User: The target is ribosomal silencing factor RsfS from a Verrucomicrobiales bacterium.

Target sequence: MPNKTPETAPRQLAILCAELADKVKAEDVRVLDVRGVSGVTDYFVLATGNNEPHVRAIWNEIARRTKELHLTTTRNPEGARSGKWVVLDFYDVVVHVLHRDQRTEYDLDALWNDAPTVPLPFIEKATA

Starting nanobody, numbered sequentially: EVQLVESGGGLVQAGGSLRLSCVASGIIIRLYTLAWYRQPPGNERDWVATIVLDYTRYADSVKGRFTVSRDNAKNTLYLQMNSLEPEDTATYYCWDVDNDIWGQGTLVTVSS

The two are predicted to dock like this:
């Protein structure tokens, strides 16, 4: 069969979330394919904000655009009031927007270092 | 097997317009993440634009001048390039980000 099935939609949603994070200047944006290492989701999206208002801007942009595109989350963002670690749960994609301090302290990149990184279209200067 | 074929490149004067096409086979183009890249002579490939889940995003250098669109019936991705400048001279590539498949490219030359 030449055509891919709907199972590619979570990957595209993860990439969309990463694009939106990068649009509002999030740092250290990554998408991790955790299908082989996680029992609870297919993709993680990681994005870092410089300060609490920036963290808020990042997750708000993701939430706003995904809502406009009818890409529904079933829960309110976790941790949104603190502005330090916000989780958007789209079931097959889980987005983590972290303050810079929390990104370093918890070292989520190292925790999931066995998960493949998904290529992102906008990393033009970081890739050859 | 996924294949992407770009076309529509050519020589154009500064201020002119071109429309590039990327015809896909082996995928339903609407369901995939696609990007346009360009490689200026003697330089690395630079990101131009992304389309994912009907969201489009552009590099700052082309925003307002370039537009990405899709024709799902023809399984074709387009790049409309307006107000072309000599700095837009490059080989333009279509990239299926999900499958990591590149087209062979189409050359655009913008003369002053």
């Amino acid at each position: 069969m030449p055509n891919k099935t709907p199972e590619t939609a979570p990957r595209q949603l993860a990439i969309l979330c990463a694009e939106l994070a990068d649009k509002v200047k999030a740092e250290d944006v990554r998408v991790l394919d955790v299908r082989g290492v996680s029992g609870v989701t297919d993709y993680f999206v990681l994005a870092t904000g410089n300060n609490e208002p920036h963290v808020r801007a990042i997750w708000n942009e993701i939430a706003r655009r995904t809502k406009e595109l009818h890409l529904t989350t079933t829960r309110n963002p976790e941790g949104a009031r603190s502005g330090k670690w916000v989780v958007l749960d789209f079931y097959d994609v889980v987005v983590h927007v972290l303050h810079r301090d929390q990104r370093t302290e918890y070292d989520l990149d190292a925790l999931w270092n066995d998960a493949p990184t998904v290529p992102l279209p906008f990393i033009e200067k970081a890739t050859a | 097997e996924v294949q992407l074929v770009e076309s529509g490149g050519g020589l154009v004067q500064a201020g002119g317009s071109l429309r590039l096409s990327c015809v896909a086979s082996g995928i339903i183009i609407r369901l995939y993440t696609l990007a346009w890249y360009r490689q200026p002579p003697g330089n690395e490939r630079d990101w131009v634009a992304t389309i994912v889940l009907d969201y489009t995003r552009y590099a700052d250098s082309v925003k307002g001048r370039f537009t990405v669109s899709r024709d799902n019936a023809k399984n074709t991705l387009y790049l409309q390039m307006n107000s072309l400048e000599p700095e837009d001279t490059a080989t333009y590539y279509c990239w299926d980000v999900d499958n990591d498949i590149w087209g062979q490219g189409t050359l655009v030359t913008v003369s002053s």

All structures and outcomes here are computed by a model, and none has been measured.

In the first step, does the nanobody variant p.Tyr32Asn/p.Val52Pro/p.Tyr55Phe retain less affinity than the starting baseline?

Expert: Yes, it is predicted to retain far less. In the baseline, CDR1's Tyr32 only grazes the target, while in CDR2, Val52 packs against target Gln12 and Leu16, and Tyr55 against Leu16, Leu20 and Arg65. The variant has no reliable pose. Proline could distort CDR2, but the three mutations cannot be judged separately here.

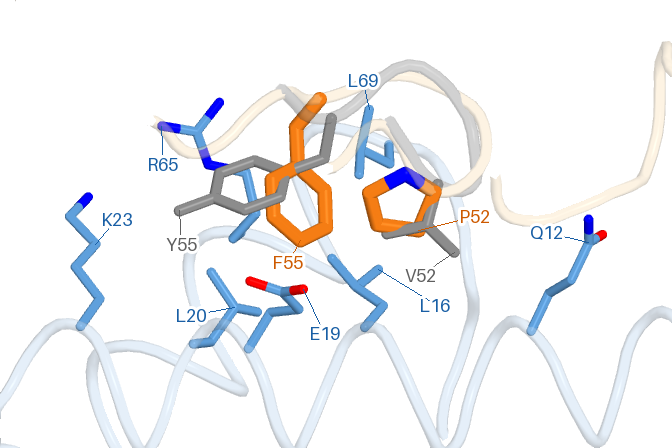
p.Tyr55Phe and p.Val52Pro overlaid on the baseline pose near Gln12, Leu16, Leu20 and Arg65, with old side chains gray, new ones orange and target residues blue. Throughout, dashed lines are the polar contacts of just the one model drawn; some don't hold up in repeat predictions, and the text doesn't count them.

User: Does p.Asp54Gly reduce the binder's affinity?

Expert: Yes, predicted affinity falls sharply, and the model cannot place the binder with confidence. Asp54 has no steady target contact, so contacts do not explain this. Glycine may make CDR2 too flexible to position the neighboring Leu53 and Tyr55.

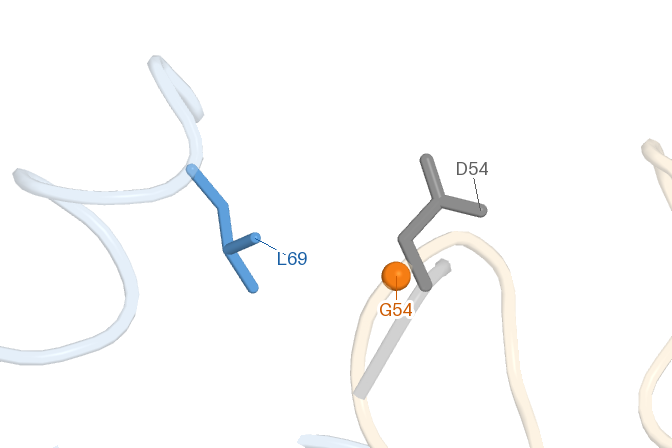
p.Asp54Gly overlaid on the baseline pose near target Leu69.

User: Can you tell me whether p.Gly26Asp/p.Tyr32Phe/p.Arg57Ser improves or worsens binding?

Expert: It greatly worsens predicted binding, leaving no dependable pose. Gly26 and Tyr32 in CDR1 touch the target little or not at all. CDR2's Arg57, however, forms salt bridges with target Glu19 and Asp22 and packs against Lys23 and Phe122. Short, neutral serine cannot replace that, making it a plausible but unisolated cause.

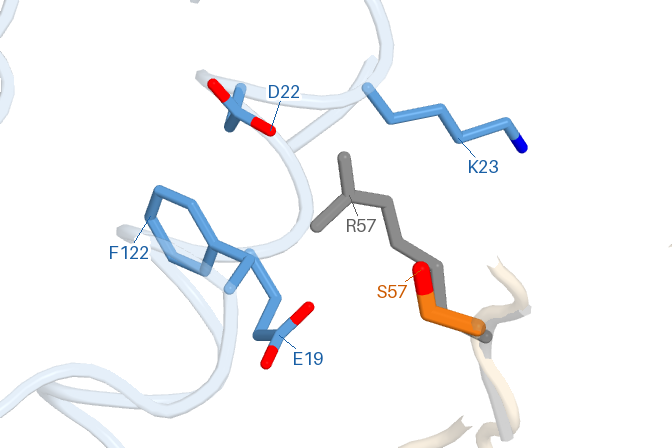
p.Arg57Ser overlaid on the baseline pose near target Glu19, Asp22, Lys23 and Phe122.

User: Explain what p.Gly26Ser/p.Trp95Phe/p.Asp98Thr does to binding.

Expert: It impairs binding in the prediction. In the baseline's CDR3, Trp95 rests on target Pro119 and Asp98 forms a salt bridge with target Arg11. The variant shrinks the ring, removes the charge and has no convincing pose. Either loss could matter, as could the change at Gly26.

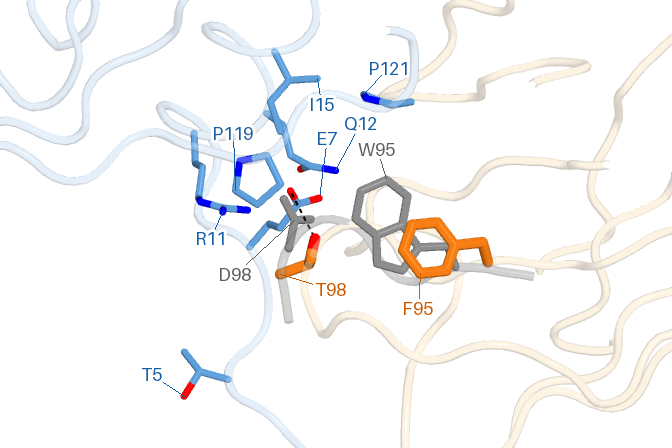
p.Asp98Thr and p.Trp95Phe near target Arg11, Pro119 and Pro121.

User: Say what p.Leu53Arg does to the interaction.

Expert: It loosens the modelled interaction drastically. Leu53 in CDR2 lies against target Gln12, Leu13 and Leu71, a largely nonpolar patch. With arginine the pose becomes uncertain, probably because burying a charge beside leucines is costly.

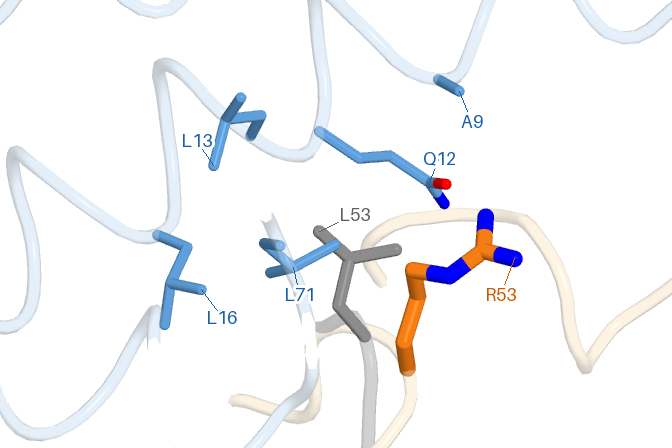
p.Leu53Arg overlaid on the baseline pose near target Gln12, Leu13 and Leu71.

User: Is it correct to say that p.Asn99Tyr outperforms the baseline in binding?

Expert: Incorrect; it is predicted to underperform. Asn99 in CDR3 hydrogen-bonds to target Lys4, and the tyrosine variant has no trustworthy pose. The bulky ring may be unable to reproduce the small amide's bonding geometry.

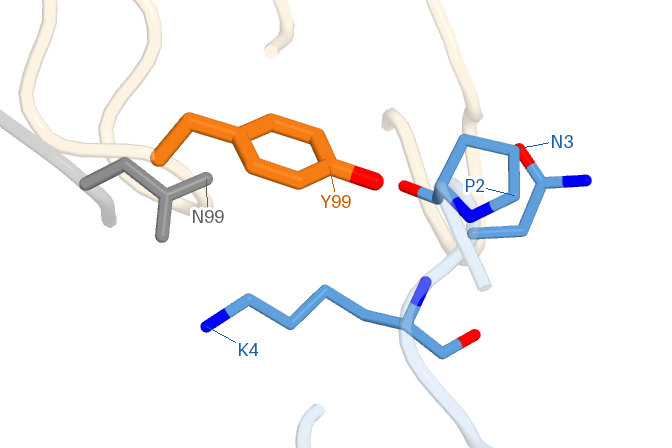
p.Asn99Tyr overlaid on the baseline pose near target Pro2, Asn3 and Lys4.

User: Does the p.Tyr58Ala variant retain less affinity than the baseline?

Expert: No, it is predicted to hold more, and it becomes the baseline. Neither tyrosine nor alanine at this CDR2 position touches the target steadily. Elsewhere, binder Thr33 gains a hydrogen bond to target Gln12, so removing the ring may help indirectly, by letting the binder settle differently.

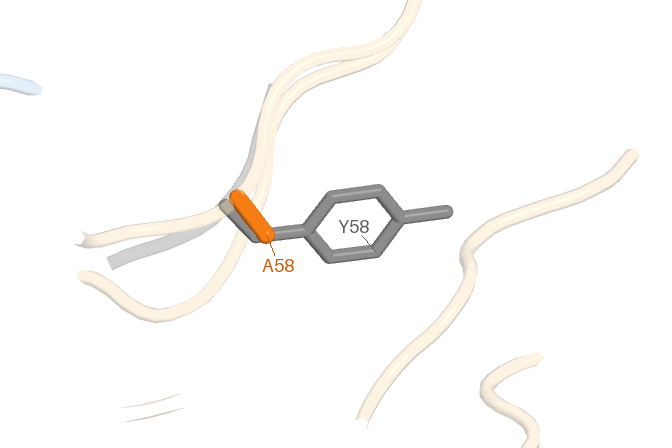
p.Tyr58Ala, with no target residue close enough to be drawn.

User: Does p.Tyr55Phe on its own reduce affinity?

Expert: Yes, computed affinity drops steeply, and no clear pose emerges. Phenylalanine keeps the ring that packs against target Leu16, Leu20 and Arg65 and lacks only the hydroxyl. That group therefore seems important, although the baseline contacts show no hydrogen bond to explain why.

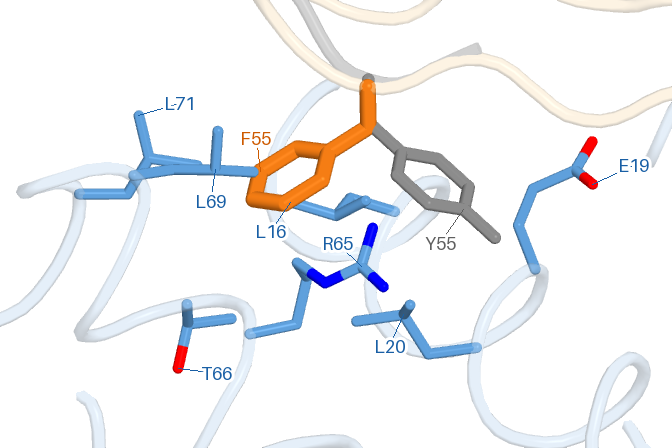
p.Tyr55Phe overlaid on the baseline pose near target Leu16, Leu20 and Arg65.

User: Does p.Arg57Gln improve or worsen binding?

Expert: It worsens predicted binding severely. Arg57 pairs with target Glu19 and Asp22 and lies along Lys23, whereas the glutamine variant cannot be reliably placed. Glutamine is polar but shorter and uncharged, which suggests this acidic patch needs arginine's charge and reach.

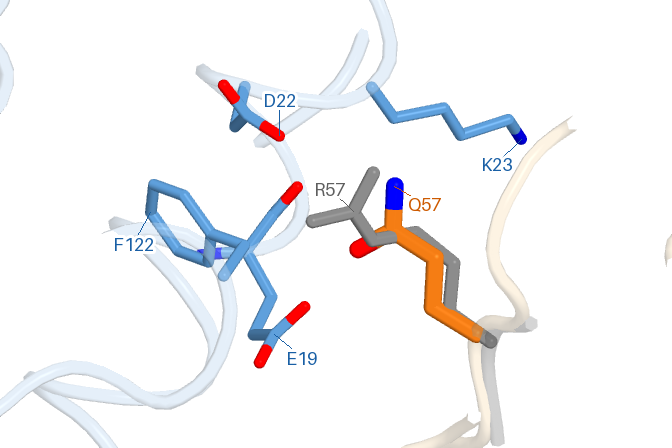
p.Arg57Gln overlaid on the baseline pose near target Glu19, Asp22 and Lys23.

User: Explain what p.Leu31Val/p.Leu53Ile/p.Asp98Met does to binding.

Expert: It badly impairs modelled binding, with no settled pose. In this baseline, CDR1's Leu31 touches target Thr5, Leu53 sits against Gln12, Leu13, Leu16 and Leu71, and Asp98 pairs with Arg11 while hydrogen-bonding to Gln12. Methionine cannot form that salt bridge, though the altered branching at 31 and 53 may also contribute.

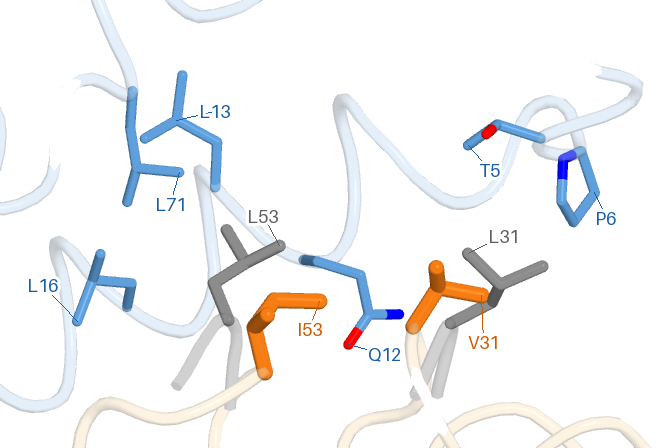
p.Leu53Ile and p.Leu31Val overlaid on the baseline pose near target Thr5, Gln12, Leu13 and Leu71.

User: What does p.Asp98Lys do to the interaction?

Expert: It is expected to loosen it greatly, and the pose is left in doubt. Lysine puts a positive charge where aspartate engages target Arg11 and Gln12. Attraction to Arg11 probably turns into repulsion, consistent with the poor showing of the earlier variants lacking this acid.

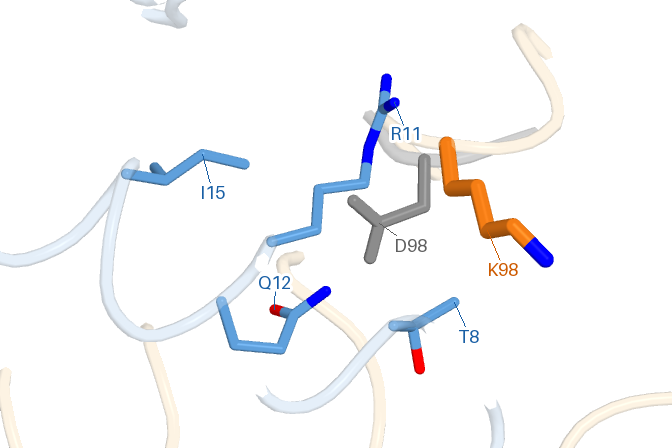
p.Asp98Lys overlaid on the baseline pose near target Arg11 and Gln12.

User: Is it correct that p.Thr33Ala/p.Tyr55Glu/p.Asp98Tyr outperforms the baseline?

Expert: Incorrect; it falls far short in the prediction and yields no credible pose. CDR1's Thr33 hydrogen-bonds to target Gln12 and packs against Ile15, and alanine lacks its hydroxyl. Glu55 offers a charge in place of the ring on target Leu16 and Leu20, while Tyr98 removes Arg11's acidic partner. Any of these could be responsible.

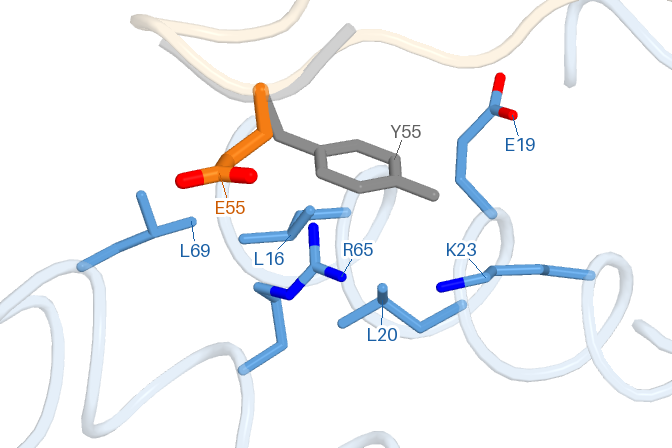
p.Tyr55Glu overlaid on the baseline pose near target Leu16, Leu20 and Arg65.

User: Does the p.Leu31Tyr/p.Val52Pro/p.Tyr55Ala variant retain less affinity?

Expert: Yes, much less by prediction, and its placement is uncertain. Tyr31 adds bulk where leucine meets target Thr5, and Pro52 constrains the backbone where valine touches Gln12, Ile15 and Leu16. Ala55 removes the ring covering target Leu16 and Leu20, which might suffice, given that even phenylalanine fares poorly there.

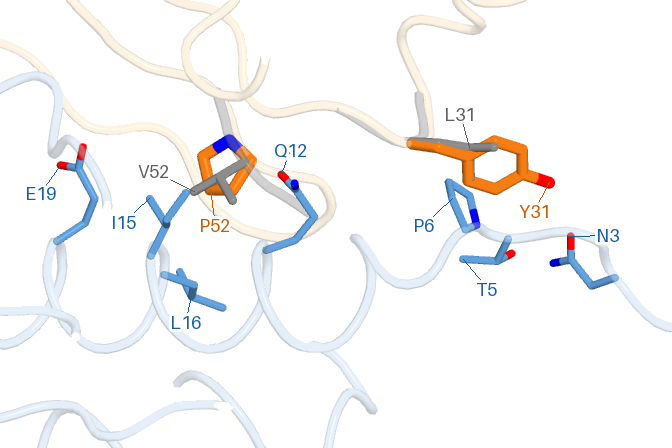
p.Leu31Tyr and p.Val52Pro overlaid on the baseline pose near target Thr5, Gln12, Ile15 and Leu16.

User: Does p.Leu31Met/p.Tyr55Phe/p.Arg57Tyr reduce affinity?

Expert: Yes, predicted affinity decreases heavily, without a well-defined pose. p.Tyr55Phe is already damaging alone, and Tyr57 cannot make arginine's salt bridges to target Glu19 and Asp22. The result therefore says little about methionine replacing Leu31 beside target Thr5.

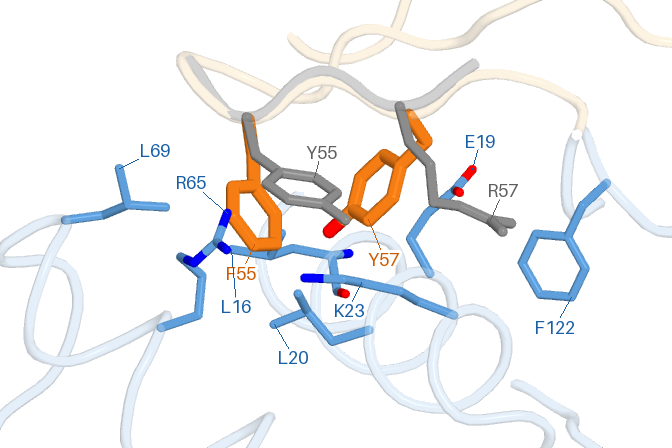
p.Tyr55Phe and p.Arg57Tyr overlaid on the baseline pose near target Leu16, Glu19, Leu20 and Lys23.

User: Can you tell me whether p.Leu31Asp improves or worsens binding?

Expert: It improves predicted binding and joins p.Tyr58Ala in the baseline. Leucine's packing against target Thr5 gives way to only a light brush with Thr8 and Gln12, so the contacts do not account for the gain. A small charged residue may simply suit this polar stretch of the target better.

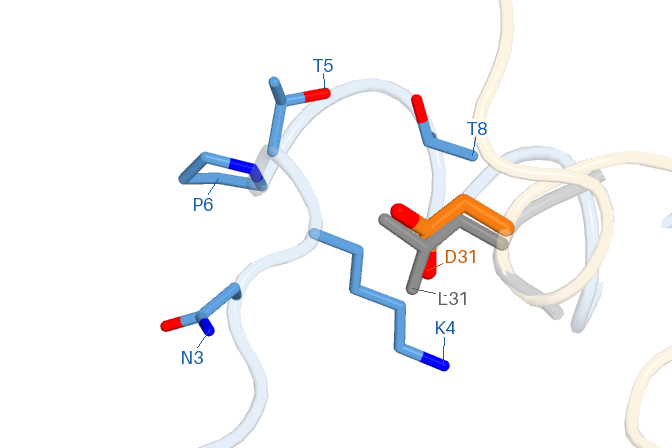
p.Leu31Asp near target Lys4, Thr5, Pro6 and Thr8.

User: Explain what p.Ile29Leu does to binding.

Expert: It leaves computed binding about the same, so the baseline keeps Ile29. Neither residue at this CDR1 position makes steady contact with the target, and their similar size and hydrophobicity probably preserve the loop.

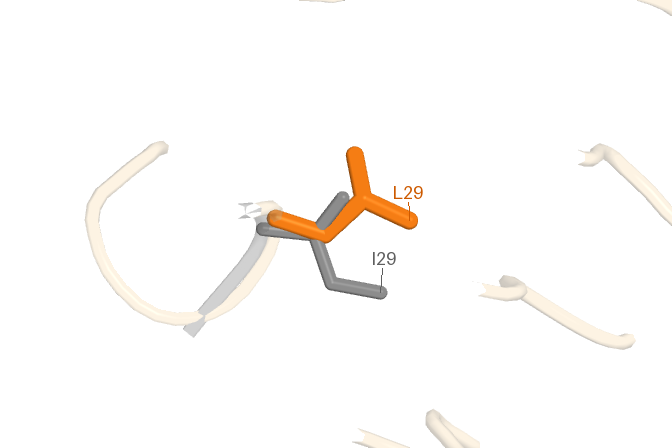
p.Ile29Leu, with no target residue near enough to be shown.

User: Say what p.Leu53Gly does to the interaction.

Expert: It loosens the predicted interaction dramatically, and no firm pose remains. Glycine removes the side chain covering target Gln12, Leu13, Leu16 and Leu71 and adds flexibility. Together with the arginine result, this suggests that the patch needs nonpolar bulk.

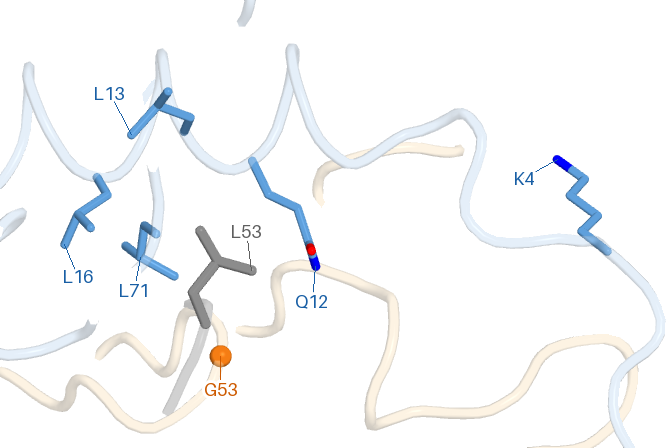
p.Leu53Gly near target Gln12, Leu13, Leu16 and Leu71.

User: Is it correct to say that p.Tyr55Lys/p.Trp95Arg/p.Asp98Leu outperforms the baseline?

Expert: Incorrect; it is modelled as far weaker, with an unreliable pose. Lys55 brings a positive charge toward target Leu16, Leu20 and Arg65, and Leu98 gives up the salt bridge to Arg11. Trp95 packs against target Glu124 in this baseline, so arginine might find a partner there, but its own effect cannot be separated.

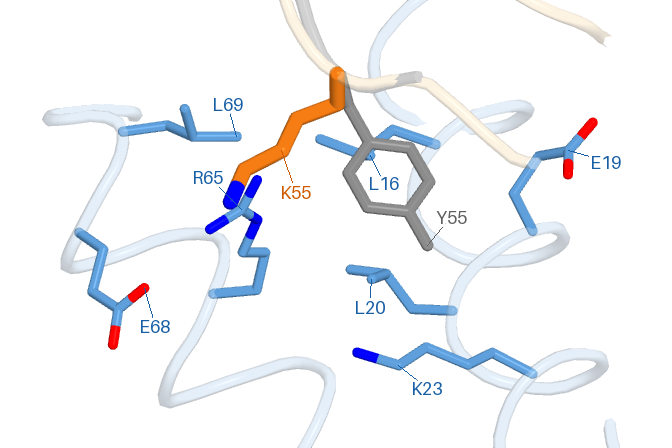
p.Tyr55Lys overlaid on the baseline pose near target Leu16, Leu20 and Arg65.

User: Does the p.Ile28Asp/p.Arg30Glu/p.Leu53Phe variant retain less affinity than the baseline?

Expert: No, it is predicted to hold more, and all three mutations are kept. In CDR1, position 28 still has no steady contact, and position 30 goes from grazing target Lys4 to grazing Gln12. Phe53 keeps leucine's contacts with target Gln12, Leu13 and Leu71, trading Leu16 for Ala9.

Nearby, binder Asp31 gains a backbone hydrogen bond to target Gln12 and Tyr32 packs against Thr8, while Thr33 loses its hydrogen bonds to Gln12 and Val52 loses touch with Ile15. The larger ring may suit the nonpolar patch, but the acidic mutations could equally be behind the gain.

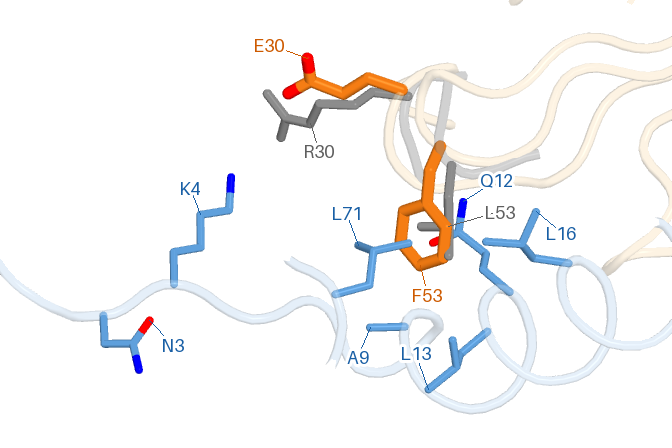
p.Leu53Phe and p.Arg30Glu near target Lys4, Ala9, Gln12, Leu13 and Leu71.

User: Which design is best overall?

Expert: This latest one, carrying p.Ile28Asp/p.Arg30Glu/p.Leu31Asp/p.Leu53Phe/p.Tyr58Ala. It is predicted to bind far better than the starting nanobody, with a confidently modelled interface.

Final sequence: EVQLVESGGGLVQAGGSLRLSCVASGIDIEDYTLAWYRQPPGNERDWVATIVFDYTRAADSVKGRFTVSRDNAKNTLYLQMNSLEPEDTATYYCWDVDNDIWGQGTLVTVSS

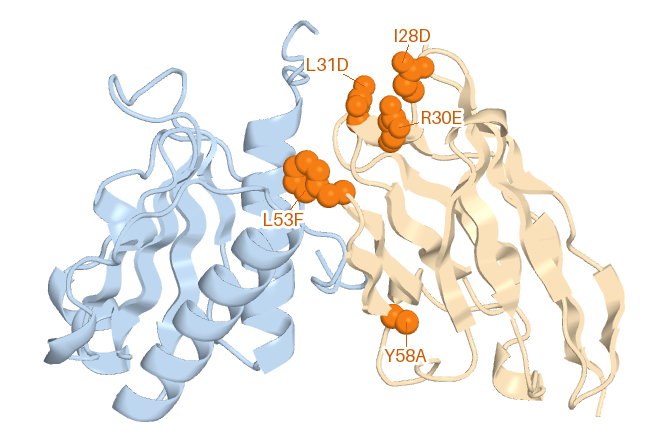
The whole final complex, with the target pale blue, the binder pale orange and side chains that differ from the start shown as orange spheres.

User: What does this target want from a binder?

Expert: The predictions favor nonpolar packing along the target helix carrying Gln12 to Leu20, flanked by matched charges. Binder position 53 suits a large hydrophobic side chain, leucine or phenylalanine, against target Leu13 and Leu71. Position 55 favors tyrosine, hydroxyl included, against Leu16, Leu20 and Arg65. Arginine at 57 complements target Glu19 and Asp22, and aspartate at 98 complements Arg11.

In the final model, binder Tyr37, Trp47, Trp95 and Val97 also gather around target Pro121, Val52 packs against Gln12 and Leu16, and Thr50 hydrogen-bonds to Glu19, though none is tested alone. Outside this core, the predictions favor aspartate at 31 and alanine at 58, and at least tolerate acids at 28 and 30.

They argue against arginine or glycine at 53, replacing Tyr55, removing the charge at 57, reversing it at 98, and tyrosine at 99. They also disfavor glycine at 54, where a residue with no steady target contact still appears to matter.